The target is a nucleotidyltransferase domain-containing protein from Archaea, and the sequence may be one domain of a longer chain. Proteins of this family transfer nucleotides onto other molecules.

Target sequence: MCLYAWEGVKLISQVHPLIFEAEYNRRKEILKDKNLAVMLNDFKNTLKSKCYMLLIFGSYAKKTQTKNSDIDLMFIVPDGKEELFEKDVHRAAKSLPLSIHELVFSEKQFLEMVDAKKSNVGQEALKNNIILYGIETYYEMI

The binder is an antibody Fv, with a heavy chain (HC) and a light chain (LC). Residues are numbered sequentially along each chain as shown, not by an antibody scheme.

Starting design: VH: EVQLQQSGAELVKPGASVKLSCTASGFSPTRPYSHWVKQRPEQGLEWIGRINLFDGDTRYDPKFQGKATITADTSSNSAYLQVSSLTSEDTAVYYCARAGKPRFALGYWGQGTSVTVSS VL: DIQMTQTTSSLSASLGDRVTISCRASQDVDDFLNWYQQKPDGTVKLLIYYTSTLQSGVPSRFSGSGSGTDYSLTISNLEQEDVATYFCQQVEDYPYTFGGGTKLEIK

Backbone model:
Amino acid sequence: MCLYAWEGVKLISQVHPLIFEAEYNRRKEILKDKNLAVMLNDFKNTLKSKCYMLLIFGSYAKKTQTKNSDIDLMFIVPDGKEELFEKDVHRAAKSLPLSIHELVFSEKQFLEMVDAKKSNVGQEALKNNIILYGIETYYEMI
Amino acid sequence: EVQLQQSGAELVKPGASVKLSCTASGFSPTRPYSHWVKQRPEQGLEWIGRINLFDGDTRYDPKFQGKATITADTSSNSAYLQVSSLTSEDTAVYYCARAGKPRFALGYWGQGTSVTVSS
Amino acid sequence: DIQMTQTTSSLSASLGDRVTISCRASQDVDDFLNWYQQKPDGTVKLLIYYTSTLQSGVPSRFSGSGSGTDYSLTISNLEQEDVATYFCQQVEDYPYTFGGGTKLEIK
């Protein structure tokens, strides 16, 4: 069972309810893409763990994708679970008829990338993403 | 772009220990797995173990438990292999390798360090 | 522990040939199977990971296939630079064991 941080602490500190509404609307809009909707349903049904966050970033998040663009995905998982989860995701992604570029990081790895001085994929994903799964958890983490 | 530089050849006596080093340049902190591989003369590759540089977690092939110790120094981007109680069976080339994308593929290899155990 | 077997230890072929190197696992490795090339000078490079995904920079004449316990590396249009020993490695479960290697020579 995936246990998240106390929700009341997050609401008190910084997260405005309108931010969550905006994120739900952004997710709803991008999931009008049938390929992404099928992909997300497949991950929900086949991945062993429900304890992850899933971001789409890159061209799909920027709405600059072409027919030949890879689907750039970032999974963020609890510390210590990244190695096994990466195998599950790789297997699930390869079984889909989609060009997926999946990345898997622990929460610690993601936060370290965000704080790093050198430009990196974590900073790119932070700057331009759409959260497909785990919206509230994502905002609790950052 | 990642390059692995291993320490130089070692000639050592039986019963001693040796500590080999592997230093990464161009390393990304998001790829923290460092592996060690043994190759005896005219033999195949044997996986010894690996370390996660983030948290120090190690995994070993059981036949190297107690014989090999893998450590790391994240500040210098270095991994180390110590081989103890050396015998002639430990004469080999020892490779370090780093996982690339993905974590289960050894995308980067060092040049190898020759260890000769001679009585 | 998962044992990896490459029954062919040595293989000779001519330039331009198509060669296939086999690797068998003692149990299903669920496509978590990599291939490496070791040149005569000792240099080791990753060729293929997850059965069939070609590593960046590897010529397209290399390909991988298989499933379950049986896997293969195929080299089409053999070139002199392909003289090497080829190793499979399973990465399904620790320890991440290698096959015994297949040495490829040009006649």
């Amino acid at each position: 069972m995936c246990l998240y941080a106390w929700e009341g602490v997050k609401l008190i500190s910084q997260v405005h309810p309108l931010i969550f509404e905006a994120e739900y609307n952004r997710r709803k809009e991008i999931l009008k893409d049938k390929n992404l909707a099928v992909m997300l349903n497949d991950f929900k049904n086949t991945l062993k763990s429900k304890c992850y966050m899933l971001l789409i970033f890159g061209s799909y998040a920027k709405k600059t994708q072409t027919k030949n663009s890879d689907i750039d995905l970032m999974f963020i998982v609890p510390d210590g679970k990244e190695e096994l989860f990466e195998k599950d995701v790789h297997r699930a992604a390869k079984s889909l008829p989609l060009s997926i570029h999946e990345l898997v990081f622990s929460e610690k790895q993601f936060l370290e990338m965000v704080d790093a001085k050198k430009s990196n994929v974590g900073q790119e994903a932070l700057k331009n993403n759409i959260i497909l799964y785990g919206i509230e958890t994502y905002y609790e983490m950052i | 772009e990642v390059q692995l530089q291993q320490s130089g050849a070692e000639l050592v006596k039986p019963g001693a220990s040796v500590k080999l080093s592997c230093t990464a340049s161009g390393f990304s902190p998001t790829r923290p797995y460092s592996h060690w591989v043994k190759q005896r003369p005219e033999q195949g590759l044997e996986w010894i173990g690996r370390i996660n540089l983030f948290d120090g977690d190690t995994r070993y092939d059981p036949k190297f438990q107690g014989k090999a110790t893998i450590t790391a120094d994240t500040s210098s981007n270095s991994a180390y292999l110590q081989v103890s109680s050396l015998t002639s069976e430990d004469t080999a080339v020892y490779y370090c390798a780093r996982a690339g994308k993905p974590r289960f593929a050894l995308g980067y290899w060092g040049q190898g360090t020759s260890v000769t155990v001679s009585s | 522990d998962i044992q990896m077997t490459q029954t062919t230890s040595s293989l000779s072929a001519s330039l331009g040939d198509r060669v296939t190197i086999s690797c068998r696992a003692s149990q299903d490795v669920d496509d978590f199977l990599n291939w490496y090339q070791q040149k005569p000078d000792g240099t080791v490079k990753l060729l293929i990971y997850y059965t069939s995904t070609l590593q960046s920079g590897v010529p397209s004449r290399f390909s991988g296939s298989g499933s379950g316990t049986d896997y293969s590396l195929t080299i089409s249009n053999l070139e002199q630079e392909d003289v090497a020993t080829y190793f499979c490695q399973q990465v399904e479960d620790y320890p991440y064991t290698f096959g015994g290697g297949t040495k490829l020579e040009i006649k």

Every structure here is a model and every effect on binding is an estimate from such models; none of it has been tested at the bench.

In the model, the binder sits on a helix running from target E82 to K94, acidic at one end and basic at the other. It also reaches a strand (E102 to S106) and a second helix (K108 to M113). HC R50 and HC R103 form salt bridges with target E83 and E86, and HC F104 lies against K87 and H90. On the light chain, D30 pairs with target R91, Y50 covers H90 and K94, and the backbones of V91 and E92 hydrogen-bond to K87. HC F54 touches E112 on the second helix.

Each variant below is compared with the incumbent, the best design so far.

## LC Y50D

Q: Could you give me your verdict on LC Y50D: a help, a hindrance, or neither for binding the target?

A: A hindrance, and a large one, by prediction; the incumbent stays. LC Y50 sits in CDR-L2, with its ring against target H90 and K94. In the variant, D50 has no reliably modeled position. An acid near K94 and R91 sounds attractive on charge alone, but aspartate is small and has no ring, so it probably cannot replace the surface tyrosine offers.

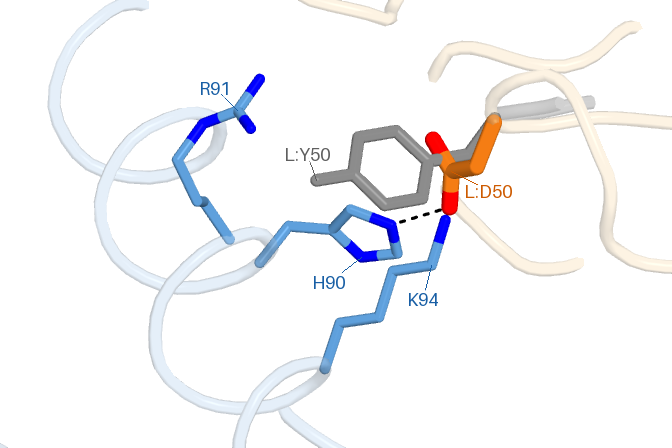
LC Y50D near target H90, R91 and K94, with the old side chain in gray, the new one in orange and the target's residues in blue. Here and below, any dashes link polar atoms that lie close in one sampled model; the description keeps to bonds found in a majority of the models.

## HC F54Y

Q: How would HC F54Y change the binder's engagement with the target?

A: It is predicted to leave engagement about unchanged, so the incumbent stays. HC F54, in CDR-H2, rests on target E112. Y54 keeps that contact, adds a hydrogen bond to E112 and spreads onto K108 and Q109. The mutation adds a hydroxyl to the same ring, and the extra contacts bring no predicted gain. The contacts alone don't say why.

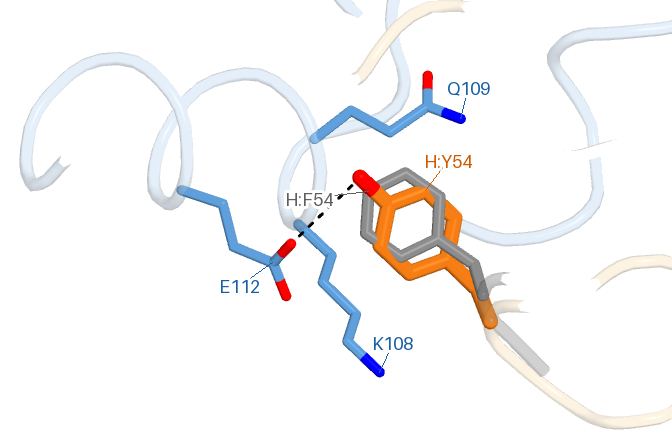
HC F54Y beside target K108, Q109 and E112.

## HC F54L

Q: If you have time, could you check whether HC F54L gives the target a stronger partner than the incumbent?

A: No, the model suggests an equivalent one, and the incumbent stays. At this CDR-H2 position, L54 trades the phenylalanine's contact with target E112 for one with Q109. Elsewhere, HC Y33 gains a hydrogen bond to E82 and LC F32 reaches R91, while LC Y94 loses its packing on E83. Losing the ring costs little here, perhaps because the phenylalanine made only one modest contact.

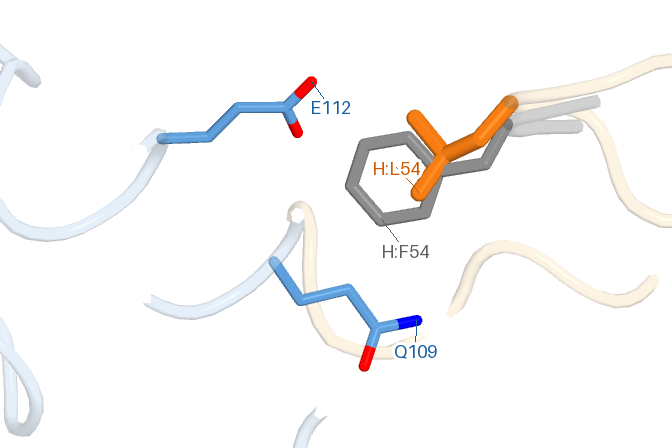
HC F54L beside target Q109 and E112.

## HC R50S

Q: What is the impact of HC R50S on the binding strength of this binder?

A: Binding strength is predicted to drop sharply, and the incumbent stays. HC R50, in CDR-H2, forms a salt bridge with target E83 at the acidic end of the main helix. Serine is short and uncharged, so it cannot form that salt bridge, and the model finds no dependable placement for it. The lost charge pairing is the likely reason for the fall.

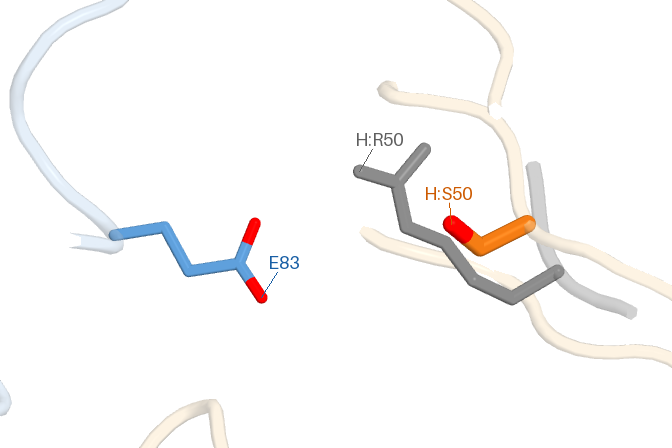
HC R50S facing target E83.

## HC F54R

Q: Would the HC F54R variant outcompete the incumbent for the target?

A: Plausibly not; the two look evenly matched in the prediction, and the incumbent stays. R54 replaces the phenylalanine's contact with target E112 by a salt bridge to the same residue, and HC Y33 gains a hydrogen bond to E82. But the new arginine also lies close to K108, which is positively charged too. That repulsion may offset what the salt bridge offers.

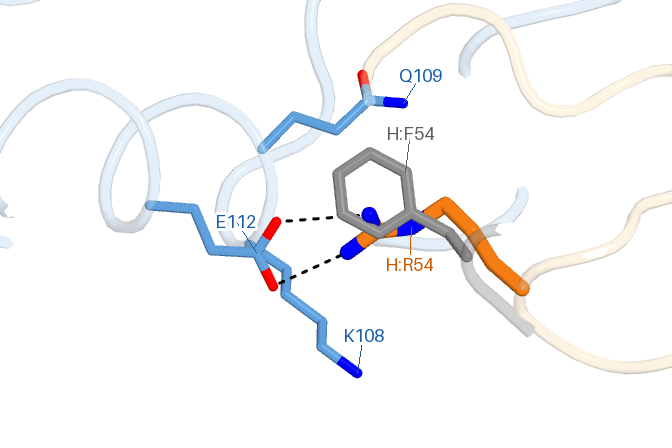
HC F54R between target K108, Q109 and E112.

## HC Y33L + LC F32I

Q: I'd welcome your opinion on whether HC Y33L + LC F32I pushes the affinity of the binder up or down.

A: Down, and a long way, according to the prediction; the incumbent stays. HC Y33, in CDR-H1, packs against target E83, and LC F32, in CDR-L1, lies against K87. Neither replacement settles into a trustworthy position. Both mutations swap an aromatic ring for a smaller aliphatic side chain, which may be the trouble. As they came together, the damage can't be assigned to either one.

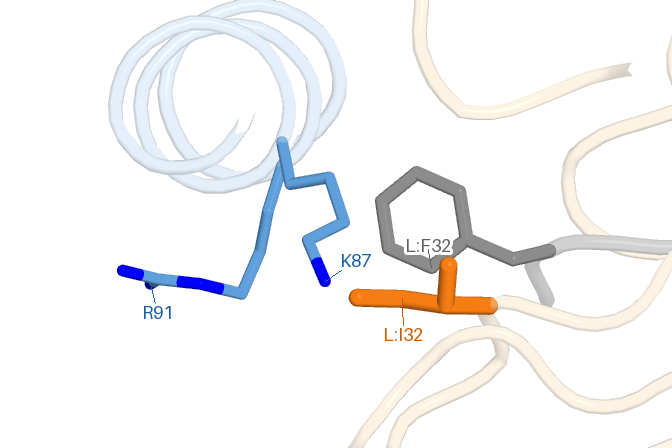
LC F32I near target K87 and R91.

## LC Y50W

Q: What's your verdict on LC Y50W: a help, a hindrance, or neither for binding the target?

A: A hindrance, by prediction, though not among the most severe; the incumbent stays. W50 keeps the tyrosine's contacts with target H90 and K94 and adds R91. Elsewhere, HC Y33 gains a hydrogen bond to E82 and LC F32 reaches R91. On contacts alone this looks like an improvement, so they don't explain the result. One possibility is that the bulkier tryptophan fits this spot less comfortably.

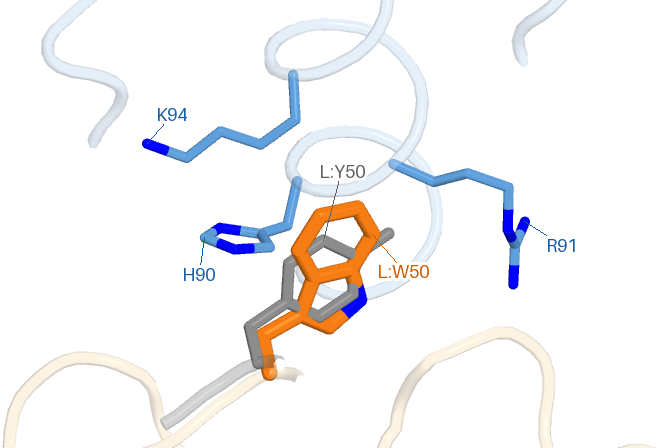
LC Y50W against target H90, R91 and K94.

## HC F54G

Q: How would HC F54G change the binder's engagement with the target?

A: It is predicted to strengthen engagement, and the variant becomes the new incumbent. Glycine has no side chain, so the phenylalanine's contact with target E112 disappears and only a slight touch on K108 remains. The contacts don't account for the gain. Tyrosine, leucine and arginine all broke even here, so a large side chain at this position may simply earn little.

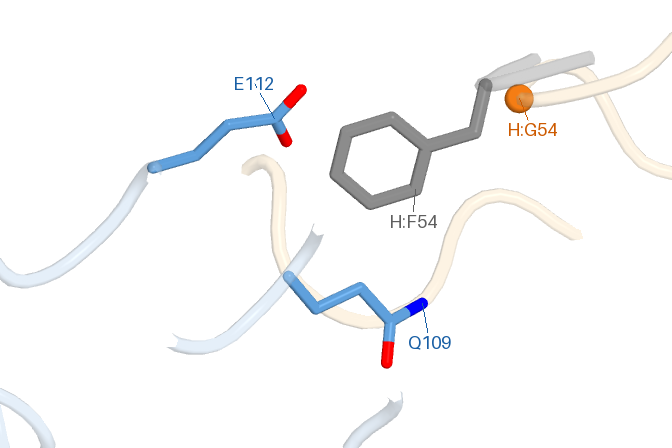
HC F54G near target Q109 and E112.

## HC F104W

Q: Could you check whether HC F104W gives the target a stronger partner than the incumbent?

A: No, an equivalent one is predicted, and the incumbent, now carrying HC G54, stays. HC F104, in CDR-H3, packs on target K87 and H90, and W104 does the same. Away from the mutation, HC T30 loses its contact with M113 and HC K101 loses a hydrogen bond to target H101. One large aromatic replaces another, which probably explains why so little changes.

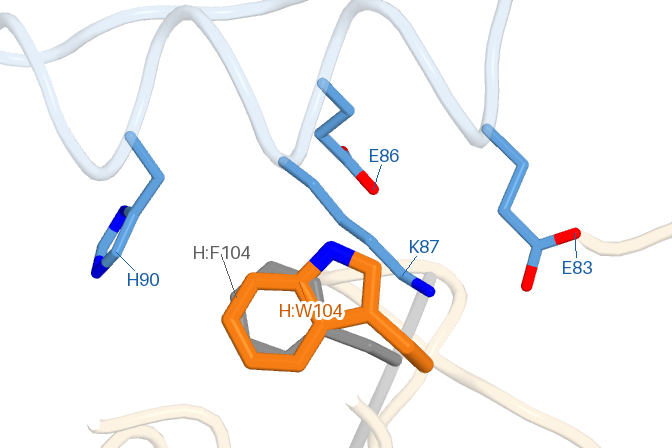
HC F104W against target E83, E86, K87 and H90.

## HC R31I + LC V91T

Q: What do HC R31I + LC V91T do, together, to the binding strength of this binder?

A: Binding strength is predicted to increase, and the variant becomes the new incumbent. HC R31, in CDR-H1, formed a salt bridge with target E86; I31 has no lasting contact. LC V91, in CDR-L3, hydrogen-bonds to K87 through its backbone, and T91 keeps that bond. HC F104 gains contact with E86, while HC T30 loses M113 and HC K101 loses its bond to target H101. This balance doesn't explain the gain, and the pair can't be separated.

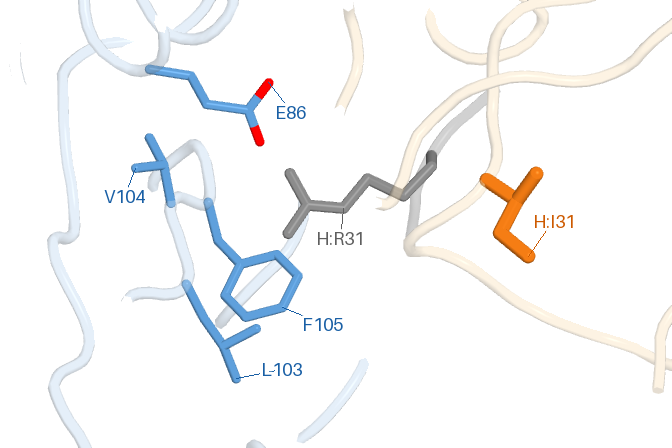
HC R31I near target E86, L103, V104 and F105.

## LC Y50I

Q: Would the LC Y50I variant outcompete the incumbent for the target?

A: No, plausibly it would lose, and by a wide margin in the prediction; the incumbent stays. I50 keeps only a faint touch on target H90 and gives up K94. LC D31 picks up a salt bridge with K94, but LC T53 loses its hydrogen bond there, HC R103 loses its backbone bond to E86 and HC F104 comes off H90. Isoleucine is greasy but has no flat ring, so it is probably a poor stand-in for tyrosine.

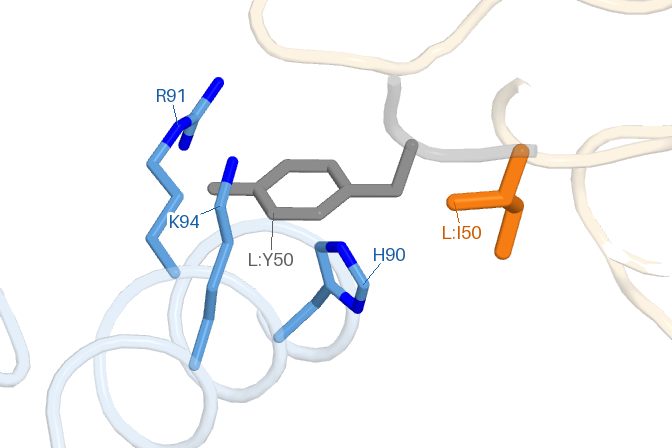
LC Y50I near target H90, R91 and K94.

## HC K101Q

Q: Does HC K101Q push the affinity of the binder up or down?

A: Up, by prediction, and the variant becomes the new incumbent. HC K101, in CDR-H3, had no lasting contact in the incumbent. Q101 packs on target L103 and F105, and its side chain hydrogen-bonds to the backbone of V104. HC P102 now touches E86 and H90, and LC D31 pairs with K94, though LC T53 loses its bond to K94. Glutamine is polar yet uncharged, which plausibly suits the exposed backbone of this strand.

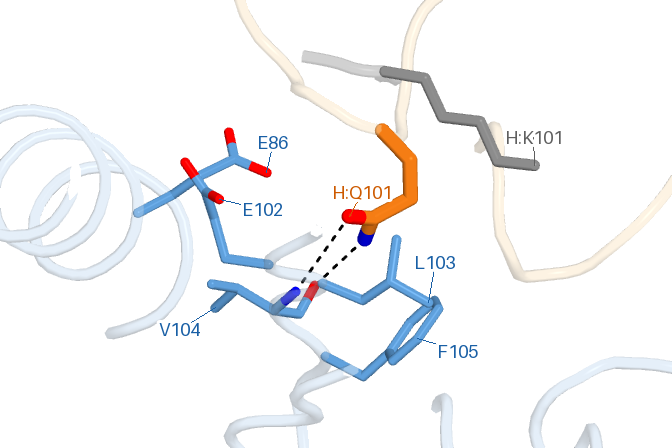
HC K101Q along target E86, E102, L103, V104 and F105.

## HC P102G

Q: Is HC P102G a help, a hindrance, or neither for binding the target?

A: A hindrance, and a large one, in the model's estimate; the incumbent stays. HC P102, in CDR-H3, packs on target E86 and H90, and G102 has no steady contact. Its neighbor Q101 also loses L103 and the bond to V104's backbone, and HC P29 loses its backbone bond to Q109. New contacts from HC Y33, HC F104 and LC D30 don't make up for this. Glycine is also far more flexible than proline, so the loop may hold its shape less well.

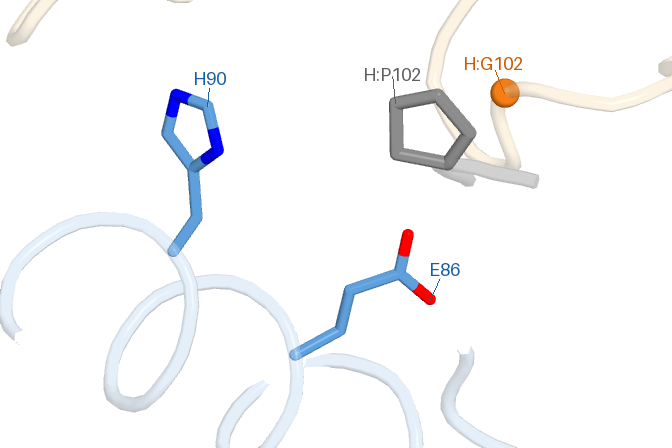
HC P102G near target E86 and H90.

## HC P29I + HC P102L

Q: How would HC P29I + HC P102L change the binder's engagement with the target?

A: It is predicted to leave engagement about unchanged, and the incumbent stays. HC P29, in CDR-H1, makes a backbone hydrogen bond to target Q109 and packs on M113; I29 keeps neither. L102 holds on to E86 but not H90. HC Q101 loses F105 and its bond to V104's backbone, and LC K94 contacts shift from D31 to T53. With so much lost, the even result isn't explained by contacts, and the two mutations can't be judged apart.

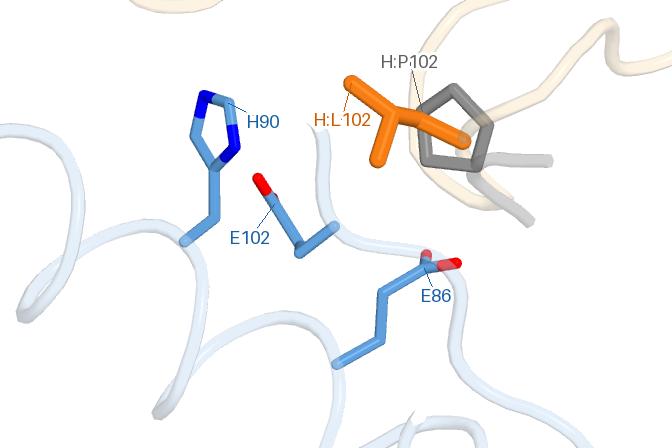
HC P102L near target E86, H90 and E102.

## HC P29F + HC G54Y

Q: Does HC P29F + HC G54Y give the target a stronger partner than the incumbent?

A: No, an equivalent one is predicted, so the incumbent stays. F29 keeps the backbone bond to target Q109 and the contact with M113, and adds E112 and A116. Y54 keeps the backbone bond to K108 that G54 makes, and packs on K108, Q109 and E112. HC R103 loses its packing on E83. Two added rings bring more contact with the second helix but no predicted gain, and the contacts don't say why.

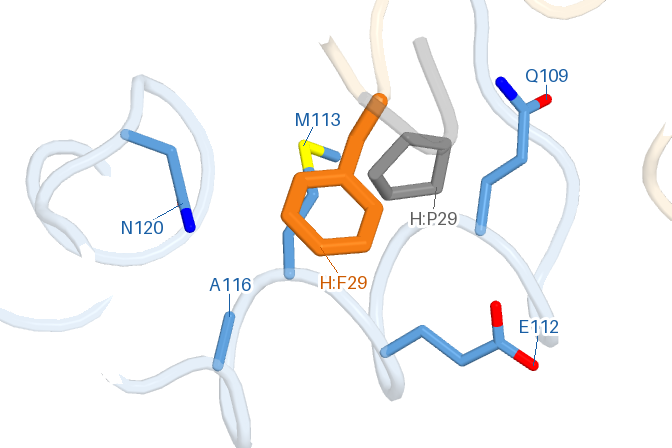
HC P29F beside target Q109, E112, M113, A116 and N120.

## LC V29I

Q: What is the impact of LC V29I on the binding strength of this binder?

A: Binding strength is predicted to be about unaffected, and the incumbent stays. LC V29 lies in CDR-L1 but makes no lasting contact with the target, and neither does I29. The two side chains are close relatives, both aliphatic and differing by a single carbon. A small change away from the interface would be expected to matter little.

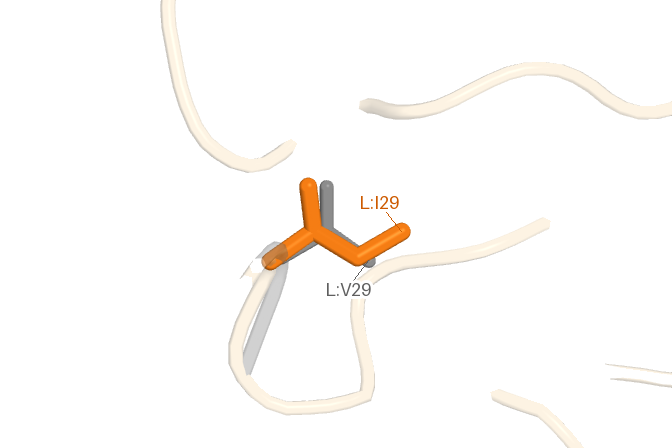
LC V29I, with no target residue close enough to be drawn.

## LC Y50A

Q: Would the LC Y50A variant outcompete the incumbent for the target?

A: No, plausibly it would lose, with a plain drop predicted; the incumbent stays. A50 still touches target H90 but no longer reaches K94. Over on the heavy chain, P102 loses its contacts with E86 and H90. Alanine is simply too small to cover what the tyrosine covers, which is the likely reason.

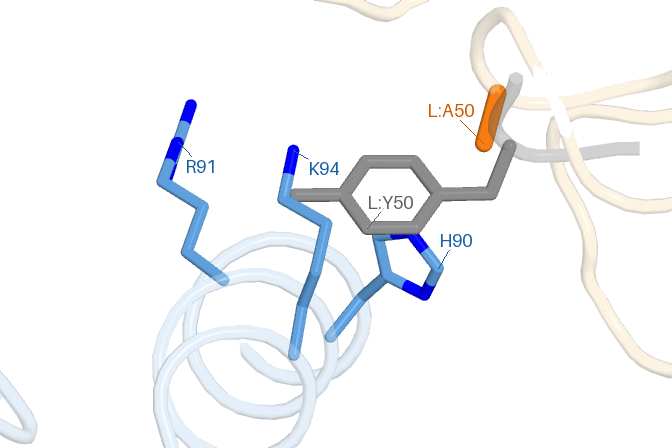
LC Y50A near target H90, R91 and K94.

## The final design

The overall best is the incumbent that came out of HC K101Q. It carries HC R31I, HC F54G, HC K101Q and LC V91T, and is predicted to bind far better than the starting design.

Final design: VH: EVQLQQSGAELVKPGASVKLSCTASGFSPTIPYSHWVKQRPEQGLEWIGRINLGDGDTRYDPKFQGKATITADTSSNSAYLQVSSLTSEDTAVYYCARAGQPRFALGYWGQGTSVTVSS VL: DIQMTQTTSSLSASLGDRVTISCRASQDVDDFLNWYQQKPDGTVKLLIYYTSTLQSGVPSRFSGSGSGTDYSLTISNLEQEDVATYFCQQTEDYPYTFGGGTKLEIK

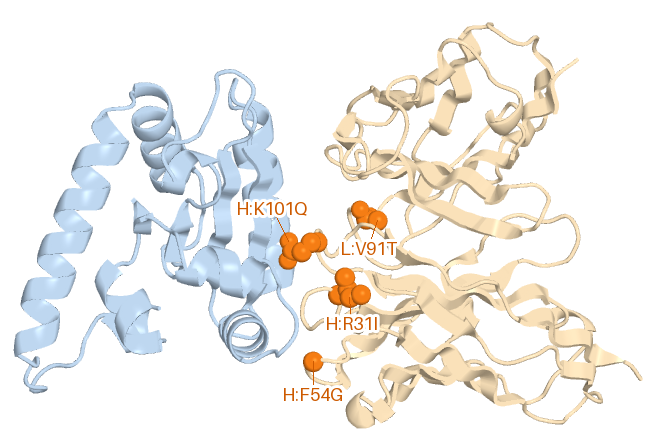
The whole final complex, with the target in pale blue, the binder in pale orange and the side chains that differ from the start as orange spheres.

## What this target wants from a binder

The predictions favor matching the charges of the main helix. At its acidic end, a positive side chain at HC 50 looks essential, since serine there is far worse. HC R103 pairs with target E86 in the same region, though no variant tests it. At the basic end, LC D30 and D31 pair with R91 and K94, also untested.

LC 50 favors tyrosine. Aspartate, isoleucine, alanine and tryptophan are all predicted to do worse, so neither charge, grease nor extra bulk replaces it. HC 104 wants a large aromatic, and phenylalanine and tryptophan serve about equally. HC Y33 and LC F32 are best left aromatic, though they were only changed together.

In CDR-H3, an uncharged polar glutamine at HC 101 is favored over lysine along the target's strand. Next to it, avoid glycine at HC 102; proline is the safe choice, and leucine was tolerated only alongside a change at HC 29.

At HC 54, more contact is not more predicted affinity. Glycine beats phenylalanine, while tyrosine, leucine and arginine only match phenylalanine. HC I31 and LC T91 are favored as a pair, with the credit undivided.